The binder covers a patch of the Staphylococcus signal transduction protein TRAP where helices, strands and a loop meet, mixing hydrophobic side chains with polar and charged ones. It is a nanobody, and it reaches this surface with its binding loops CDR1, CDR2 and CDR3. All structures and outcomes here are computed predictions, and none comes from an experiment.

Target sequence: MITINAIMKVNPAQRENYLELVKPLVEGANNEPGSLFYQHFEQTNEPNTFAFIERYEDEAAVEAHNNSAHFQQFFKEVSQYLVEKPEIKVLQDKA

Starting nanobody: QLQLQESGPGLVKPSETLSLTCTVSGGSINSHVNYWGWIRQPPGKGLEWIGHIILPVFPEYEPSLENRVTISVDTSKNQFSLKLSSVTAADTAVYYCARFDLIRREYHRGQGTLVTVSS

Modelled complex:
Amino acid sequence: MITINAIMKVNPAQRENYLELVKPLVEGANNEPGSLFYQHFEQTNEPNTFAFIERYEDEAAVEAHNNSAHFQQFFKEVSQYLVEKPEIKVLQDKA
Amino acid sequence: QLQLQESGPGLVKPSETLSLTCTVSGGSINSHVNYWGWIRQPPGKGLEWIGHIILPVFPEYEPSLENRVTISVDTSKNQFSLKLSSVTAADTAVYYCARFDLIRREYHRGQGTLVTVSS
Repeated sequence: MITINAIMKVNPAQRENYLELVKPLVEGANNEPGSLFYQHFEQTNEPNTFAFIERYEDEAAVEAHNNSAHFQQFFKEVSQYLVEKPEIKVLQDKA
Repeated sequence: QLQLQESGPGLVKPSETLSLTCTVSGGSINSHVNYWGWIRQPPGKGLEWIGHIILPVFPEYEPSLENRVTISVDTSKNQFSLKLSSVTAADTAVYYCARFDLIRREYHRGQGTLVTVSS
């Protein structure tokens, strides 16, 4: 099992555009066979700071997500809405 | 399996710009679990990190090279590139493109290409 946490800090002026971009990503990711969990959260004390919490069966499932149309569209467009680089942490559970 | 292949001129004149391309095959360069970068090895010396890029707009560079280096991504060709300006003989090295695999926490390099800075 592979867990990915991604922290996204969004320009307040772009909040609505960012949230619209996120909708098809989350929907598509939850329809992937190897996606075990895929949700998008906002930090309660820091508006416009968001987290993706993602869990995948294995590396092949992560690759399938990466190659998906919904991820590729998100990846191409998201940088214009961010104020800094995303923070990405990857944890691999071998059992 | 992702594969990396360097390409570009092996000879560059002093004061000109060194320009290399890395072609990624076997998967998309658009990945949140891979960083894409460049490493070099001058003759008789160790490996030197040049920089990497996180998303197409977030490069990080070796501080001593920061003013001369640009790493960029061409998603339509599944490629990333290195430009190093104002080169001198000190920039003669074997240049490697590299992928940092965030899942396995390891670097994967291409085979390298020698770039000589000479008149």

Residues are numbered sequentially along each chain, without an antibody numbering scheme. Every substitution is made in the binder, and each trial is compared with the parent sequence, the best design up to that point.

## Trial 1

What does L55K do in CDR2? The predicted effect is negative. Lysine lies against target F75 and P86 just as leucine does, so the likely cost is placing a charge among hydrophobic neighbours.

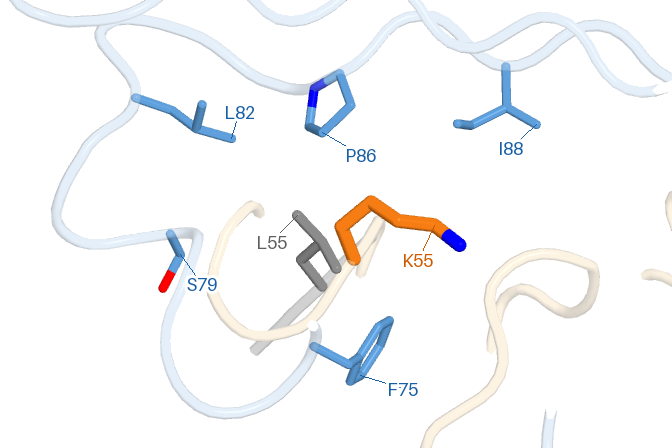
L55K, with the old side chain in gray, the new one in orange, and target F75, P86 and I88 in blue. Each close-up shows one of several predicted models, with close polar atoms joined by dashes; the text counts only contacts that most of the models share.

## Trial 2

How does R105Y fare in CDR3? The modelled interface is about as good as before, and the parent sequence stays. Arginine's hydrogen bond to the backbone of target V90 disappears, and tyrosine finds no lasting partner, which suggests that this bond is dispensable.

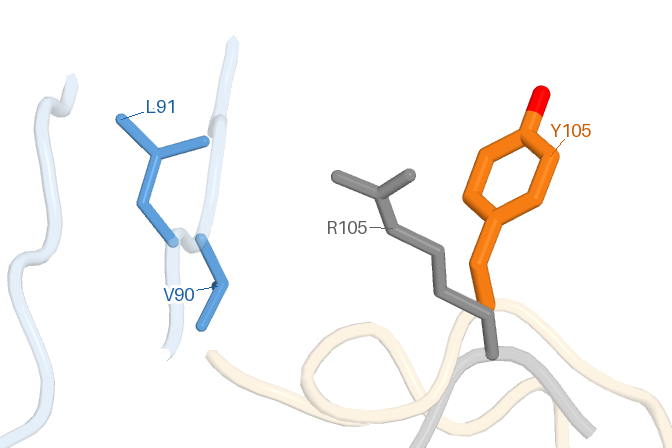
R105Y beside target V90 and L91.

## Trial 3

What follows from S31H+F58H, in CDR1 and CDR2? The pair is predicted to diminish binding. Binder position 31 trades a hydrogen bond with target N66 for one with E63. Binder F58 rests along target L82, E84, K85 and P86, whereas histidine holds none of them, and binder H32 also loses its bond to target E54. Either substitution could be responsible.

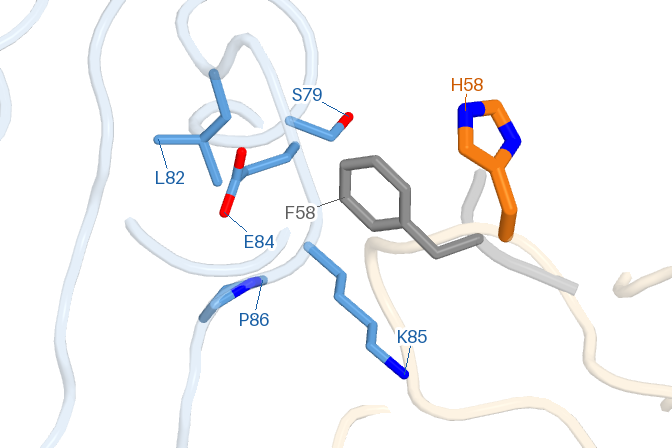
F58H with target L82, E84, K85 and P86.

## Trial 4

What happens with E60N+R104Y, in CDR2 and CDR3? The modelled interface deteriorates. Binder E60 and R104 form salt bridges with target K85 and E59, respectively. Asparagine only grazes target K85, while tyrosine hydrogen-bonds to target E59 and touches Q92. These neutral contacts apparently fail to make up for the lost charge pairing.

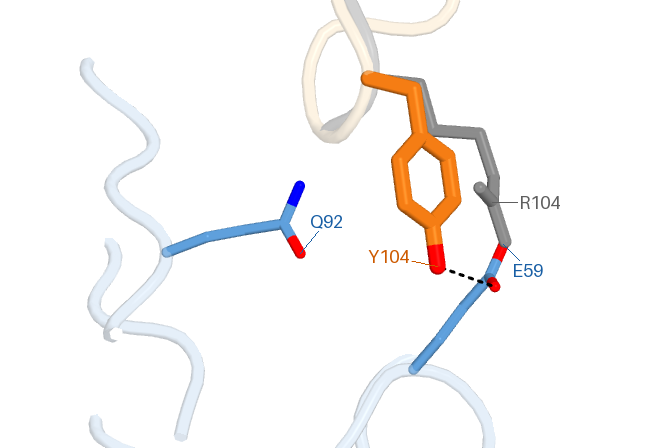
R104Y near target E59 and Q92.

## Trial 5

How does CDR1 respond to S28E+S31I? The predicted effect is strongly negative. The serines' hydrogen bonds to target Q72 and N66 vanish, as do those from binder N30 to target Q72. Glutamate hardly reaches the target, while isoleucine meets target F75. Together, the larger side chains seem to upset the loop's polar network.

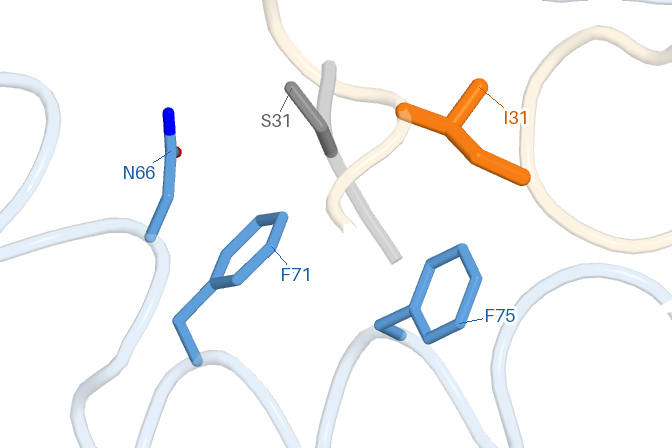
S31I among target N66, F71 and F75.

## Trial 6

What comes of I103D+R105G in CDR3? The modelled interface deteriorates sharply. In the parent sequence, I103 nestles among target I2, E59, V62 and V90, and R105 bonds to the target backbone. The variant cannot be placed reliably, so its contacts are unknown. Aspartate is plausibly a poor match for a hydrophobic site bordered by a glutamate, though glycine may also loosen the loop.

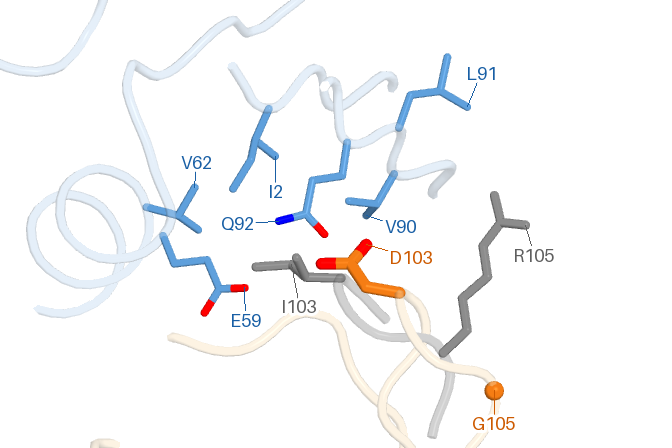
I103D+R105G laid onto the earlier design's pose, near target I2, E59, V62 and V90.

## Trial 7

What about L102I+I103R in the same loop? This pair is predicted to diminish binding greatly. Binder L102 only brushes target I88 and V90 in the parent sequence, and the variant has no trustworthy bound arrangement. Both variants with a charge at binder position 103 fare badly, hinting that it needs a hydrophobic side chain, although neither isolates it.

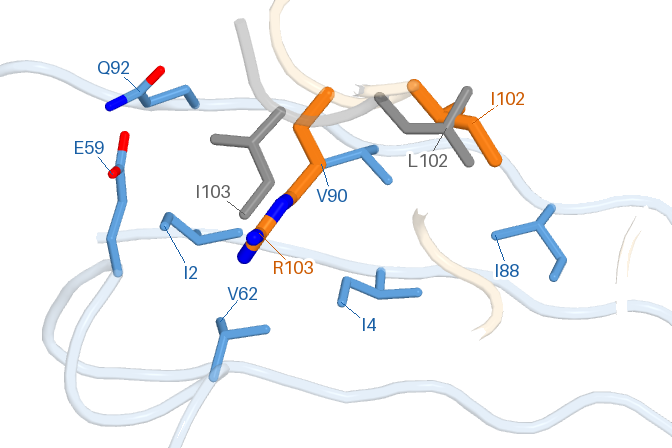
L102I+I103R overlaid on the earlier design's pose, with target I2, E59, V62, I88 and V90.

## Trial 8

Does H32W+R105Q, in CDR1 and CDR3, make a difference? The predicted effect is roughly neutral, and neither substitution is kept. Binder H32 touches target I4 and F71 and hydrogen-bonds to E54 and N66. Tryptophan still bonds to target E54, keeps a backbone-mediated bond with N66, and spreads to A6, M8, F74, F75 and I88. Lost bonds from binder positions 31 and 105 may offset this wider contact.

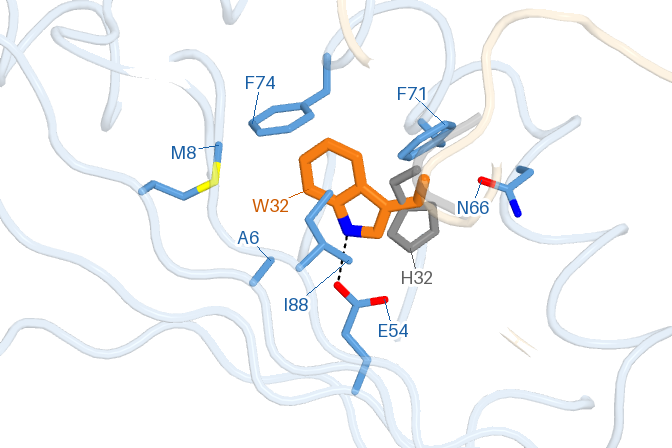
H32W surrounded by target A6, M8, E54, N66, F71, F74 and I88.

## Trial 9

What does S28T bring to CDR1? The modelled interface improves, and T28 enters the parent sequence. Threonine preserves serine's hydrogen bond to target Q72 and also leans against target N66. Its extra methyl group probably adds packing while the hydroxyl keeps its role.

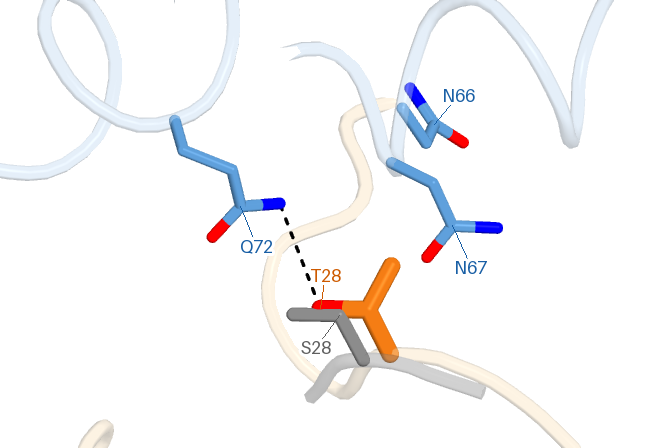
S28T next to target N66, N67 and Q72.

## Trial 10

How does P56L+F58W play out in CDR2? Predicted binding is essentially unchanged, so the parent sequence stands. Leucine meets target F75 as proline does, and tryptophan covers the same target residues as phenylalanine: S79, L82, E84, K85 and P86. The added bulk finds no new partners, while small packing gains elsewhere come with lost CDR1 hydrogen bonds.

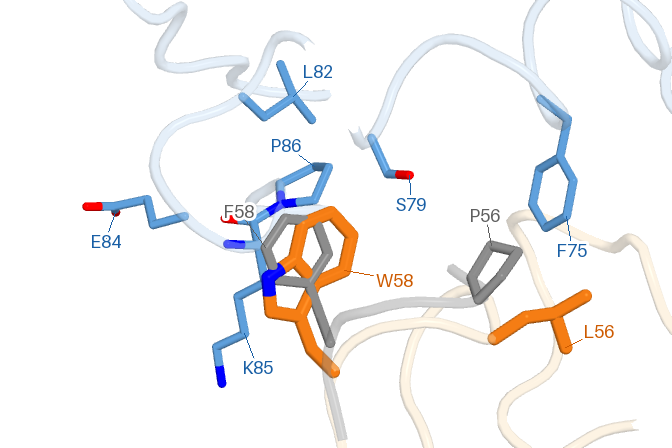
P56L+F58W against target F75, S79, L82, E84, K85 and P86.

## Trial 11

What is the effect of H32M in CDR1? The modelled interface holds level, and histidine stays. Methionine gives up the hydrogen bonds to target E54 and N66 but contacts target F71, F75, P86 and I88. Hydrophobic packing appears able to stand in for polar bonding here.

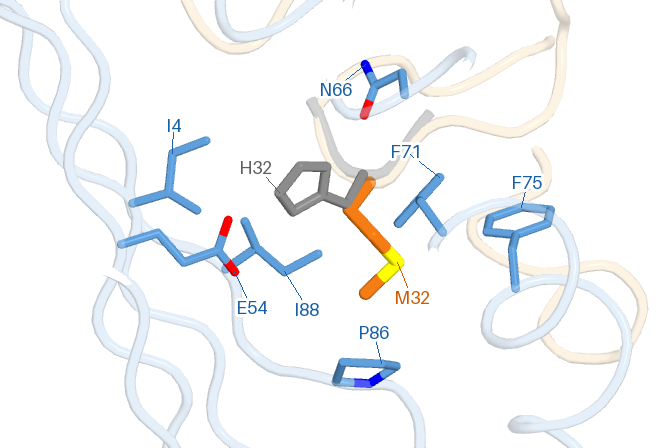
H32M with target E54, N66, F71, F75, P86 and I88.

## Trial 12

Where does T28S+L55F lead? The predicted effect is about neutral, and the pair is set aside. Phenylalanine retains leucine's contacts with target F75 and P86 and adds V78 and I88, while the restored serine scarcely meets target N67 and Q72. A gain in CDR2 may be cancelling a loss in CDR1.

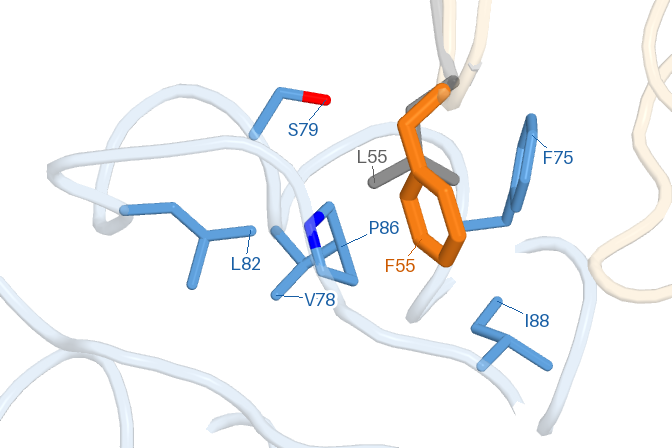
L55F beside target F75, V78, P86 and I88.

## Trial 13

What do the neighbouring substitutions L55M+P56G do? They are predicted to boost binding, and both are carried forward. Flexible methionine keeps target F75 and P86 and extends to I88, while glycine largely gives up proline's contact with target F75. Removing the rigid proline may help methionine settle, but their contributions cannot be separated.

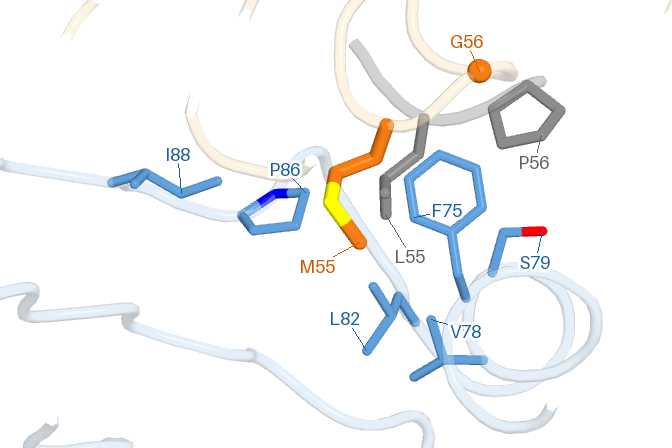
L55M+P56G near target F75, P86 and I88.

## Trial 14

How does G27E+F58D fare, in CDR1 and CDR2? The modelled interface deteriorates. Glutamate puts a negative charge near the likewise negative target E63, which glycine only skims. Aspartate retains just target K85 from phenylalanine's broad footprint. Repulsion and lost packing are both plausible causes.

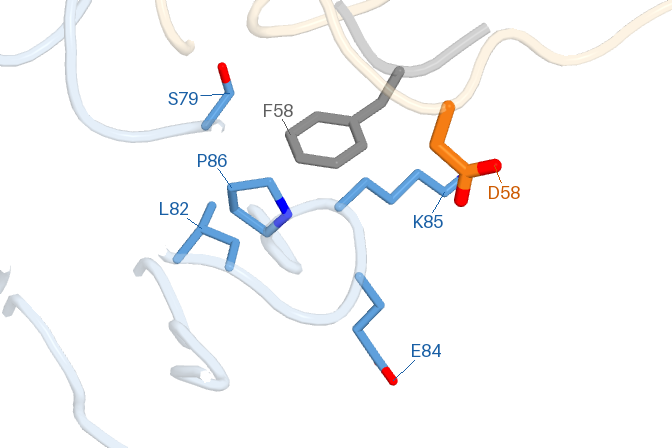
F58D with target S79, L82, E84, K85 and P86.

## Trial 15

What results from S31I+L102I? The predicted effect is large and negative. At binder position 31, isoleucine presses against target F71 and F75, and a backbone-mediated bond replaces serine's hydrogen bond to target N66. Binder L102, by now resting on target I88 and V90, keeps only V90 as isoleucine. Each substitution also appears in an earlier steep decline, so neither can take sole blame.

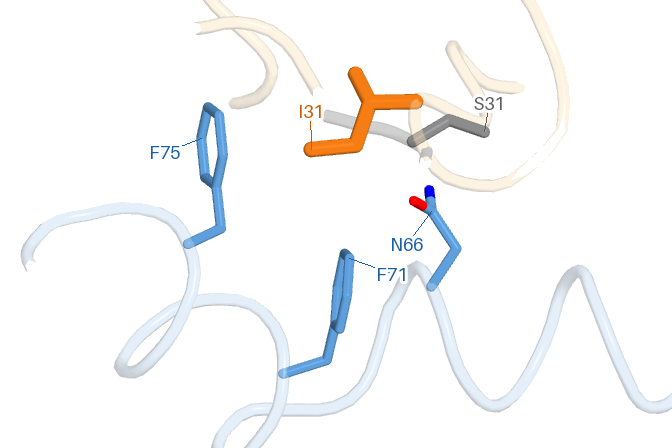
S31I alongside target N66, F71 and F75.

## Trial 16

What does M55F do on its own? Predicted binding stays about the same, and methionine remains. The ring keeps target F75 and P86 and exchanges I88 for M8 and V78. This part of the target seems to accept hydrophobic side chains of different shapes.

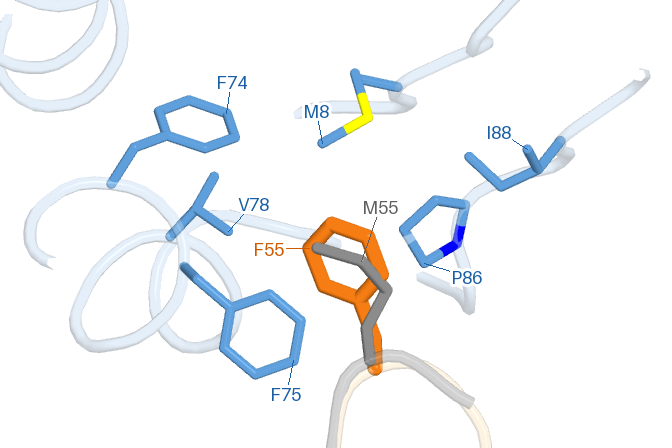
M55F among target M8, F75, V78, P86 and I88.

## Trial 17

How does N30I+V57N turn out, in CDR1 and CDR2? The predicted effect is positive, and both join the parent sequence. Isoleucine forfeits asparagine's hydrogen bond to target Q72, but stays against Q72 and F75 and reaches F71. At binder position 57, asparagine keeps valine's contact with target S79 and adds a hydrogen bond to it. Each seems suited to its neighbours, and either could supply the gain.

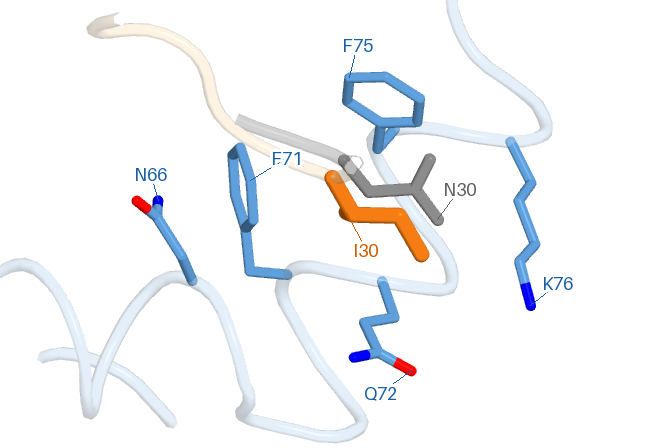
N30I against target F71, Q72 and F75.

## The resulting design

The best design overall carries S28T+N30I+L55M+P56G+V57N. Its interface is modelled with confidence, and it is predicted to bind far better than the starting nanobody.

Final sequence: QLQLQESGPGLVKPSETLSLTCTVSGGTIISHVNYWGWIRQPPGKGLEWIGHIIMGNFPEYEPSLENRVTISVDTSKNQFSLKLSSVTAADTAVYYCARFDLIRREYHRGQGTLVTVSS

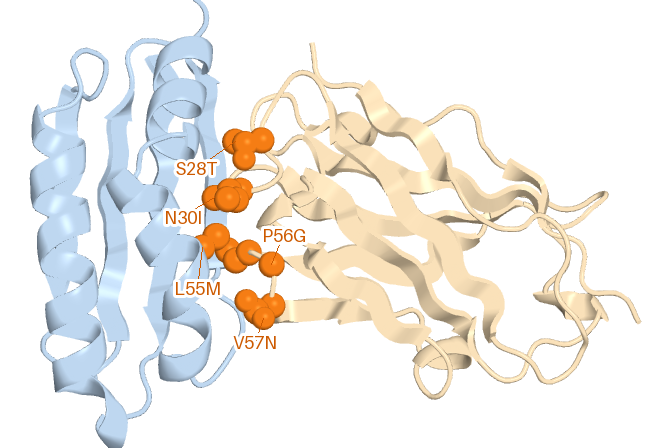
The whole final complex, with the target in pale blue, the binder in pale orange, and side chains that differ from the start as orange spheres.

## What this target wants

The predictions favor hydrophobic side chains over target F71, F75 and I88, supplied by binder I30 and by methionine or phenylalanine at 55. They also favor a large aromatic ring at binder position 58 along the target's L82 to P86 loop, and binder L102 and I103 against the strands around target V90.

Around this packing, the favored design has small hydroxyl-bearing residues, T28 and S31, beside target N66, and N57 hydrogen-bonded to target S79. Binder E60 and R104 pair with the opposite charges of target K85 and E59. Binder positions 32 and 105 appear more tolerant.

The predictions argue against lysine at binder position 55. With less certainty, because these substitutions come in pairs, they also disfavor a charge at 103, isoleucine at 102, bulk at 31, histidine or aspartate at 58, glutamate at 27 or 28, and removal of the salt bridges.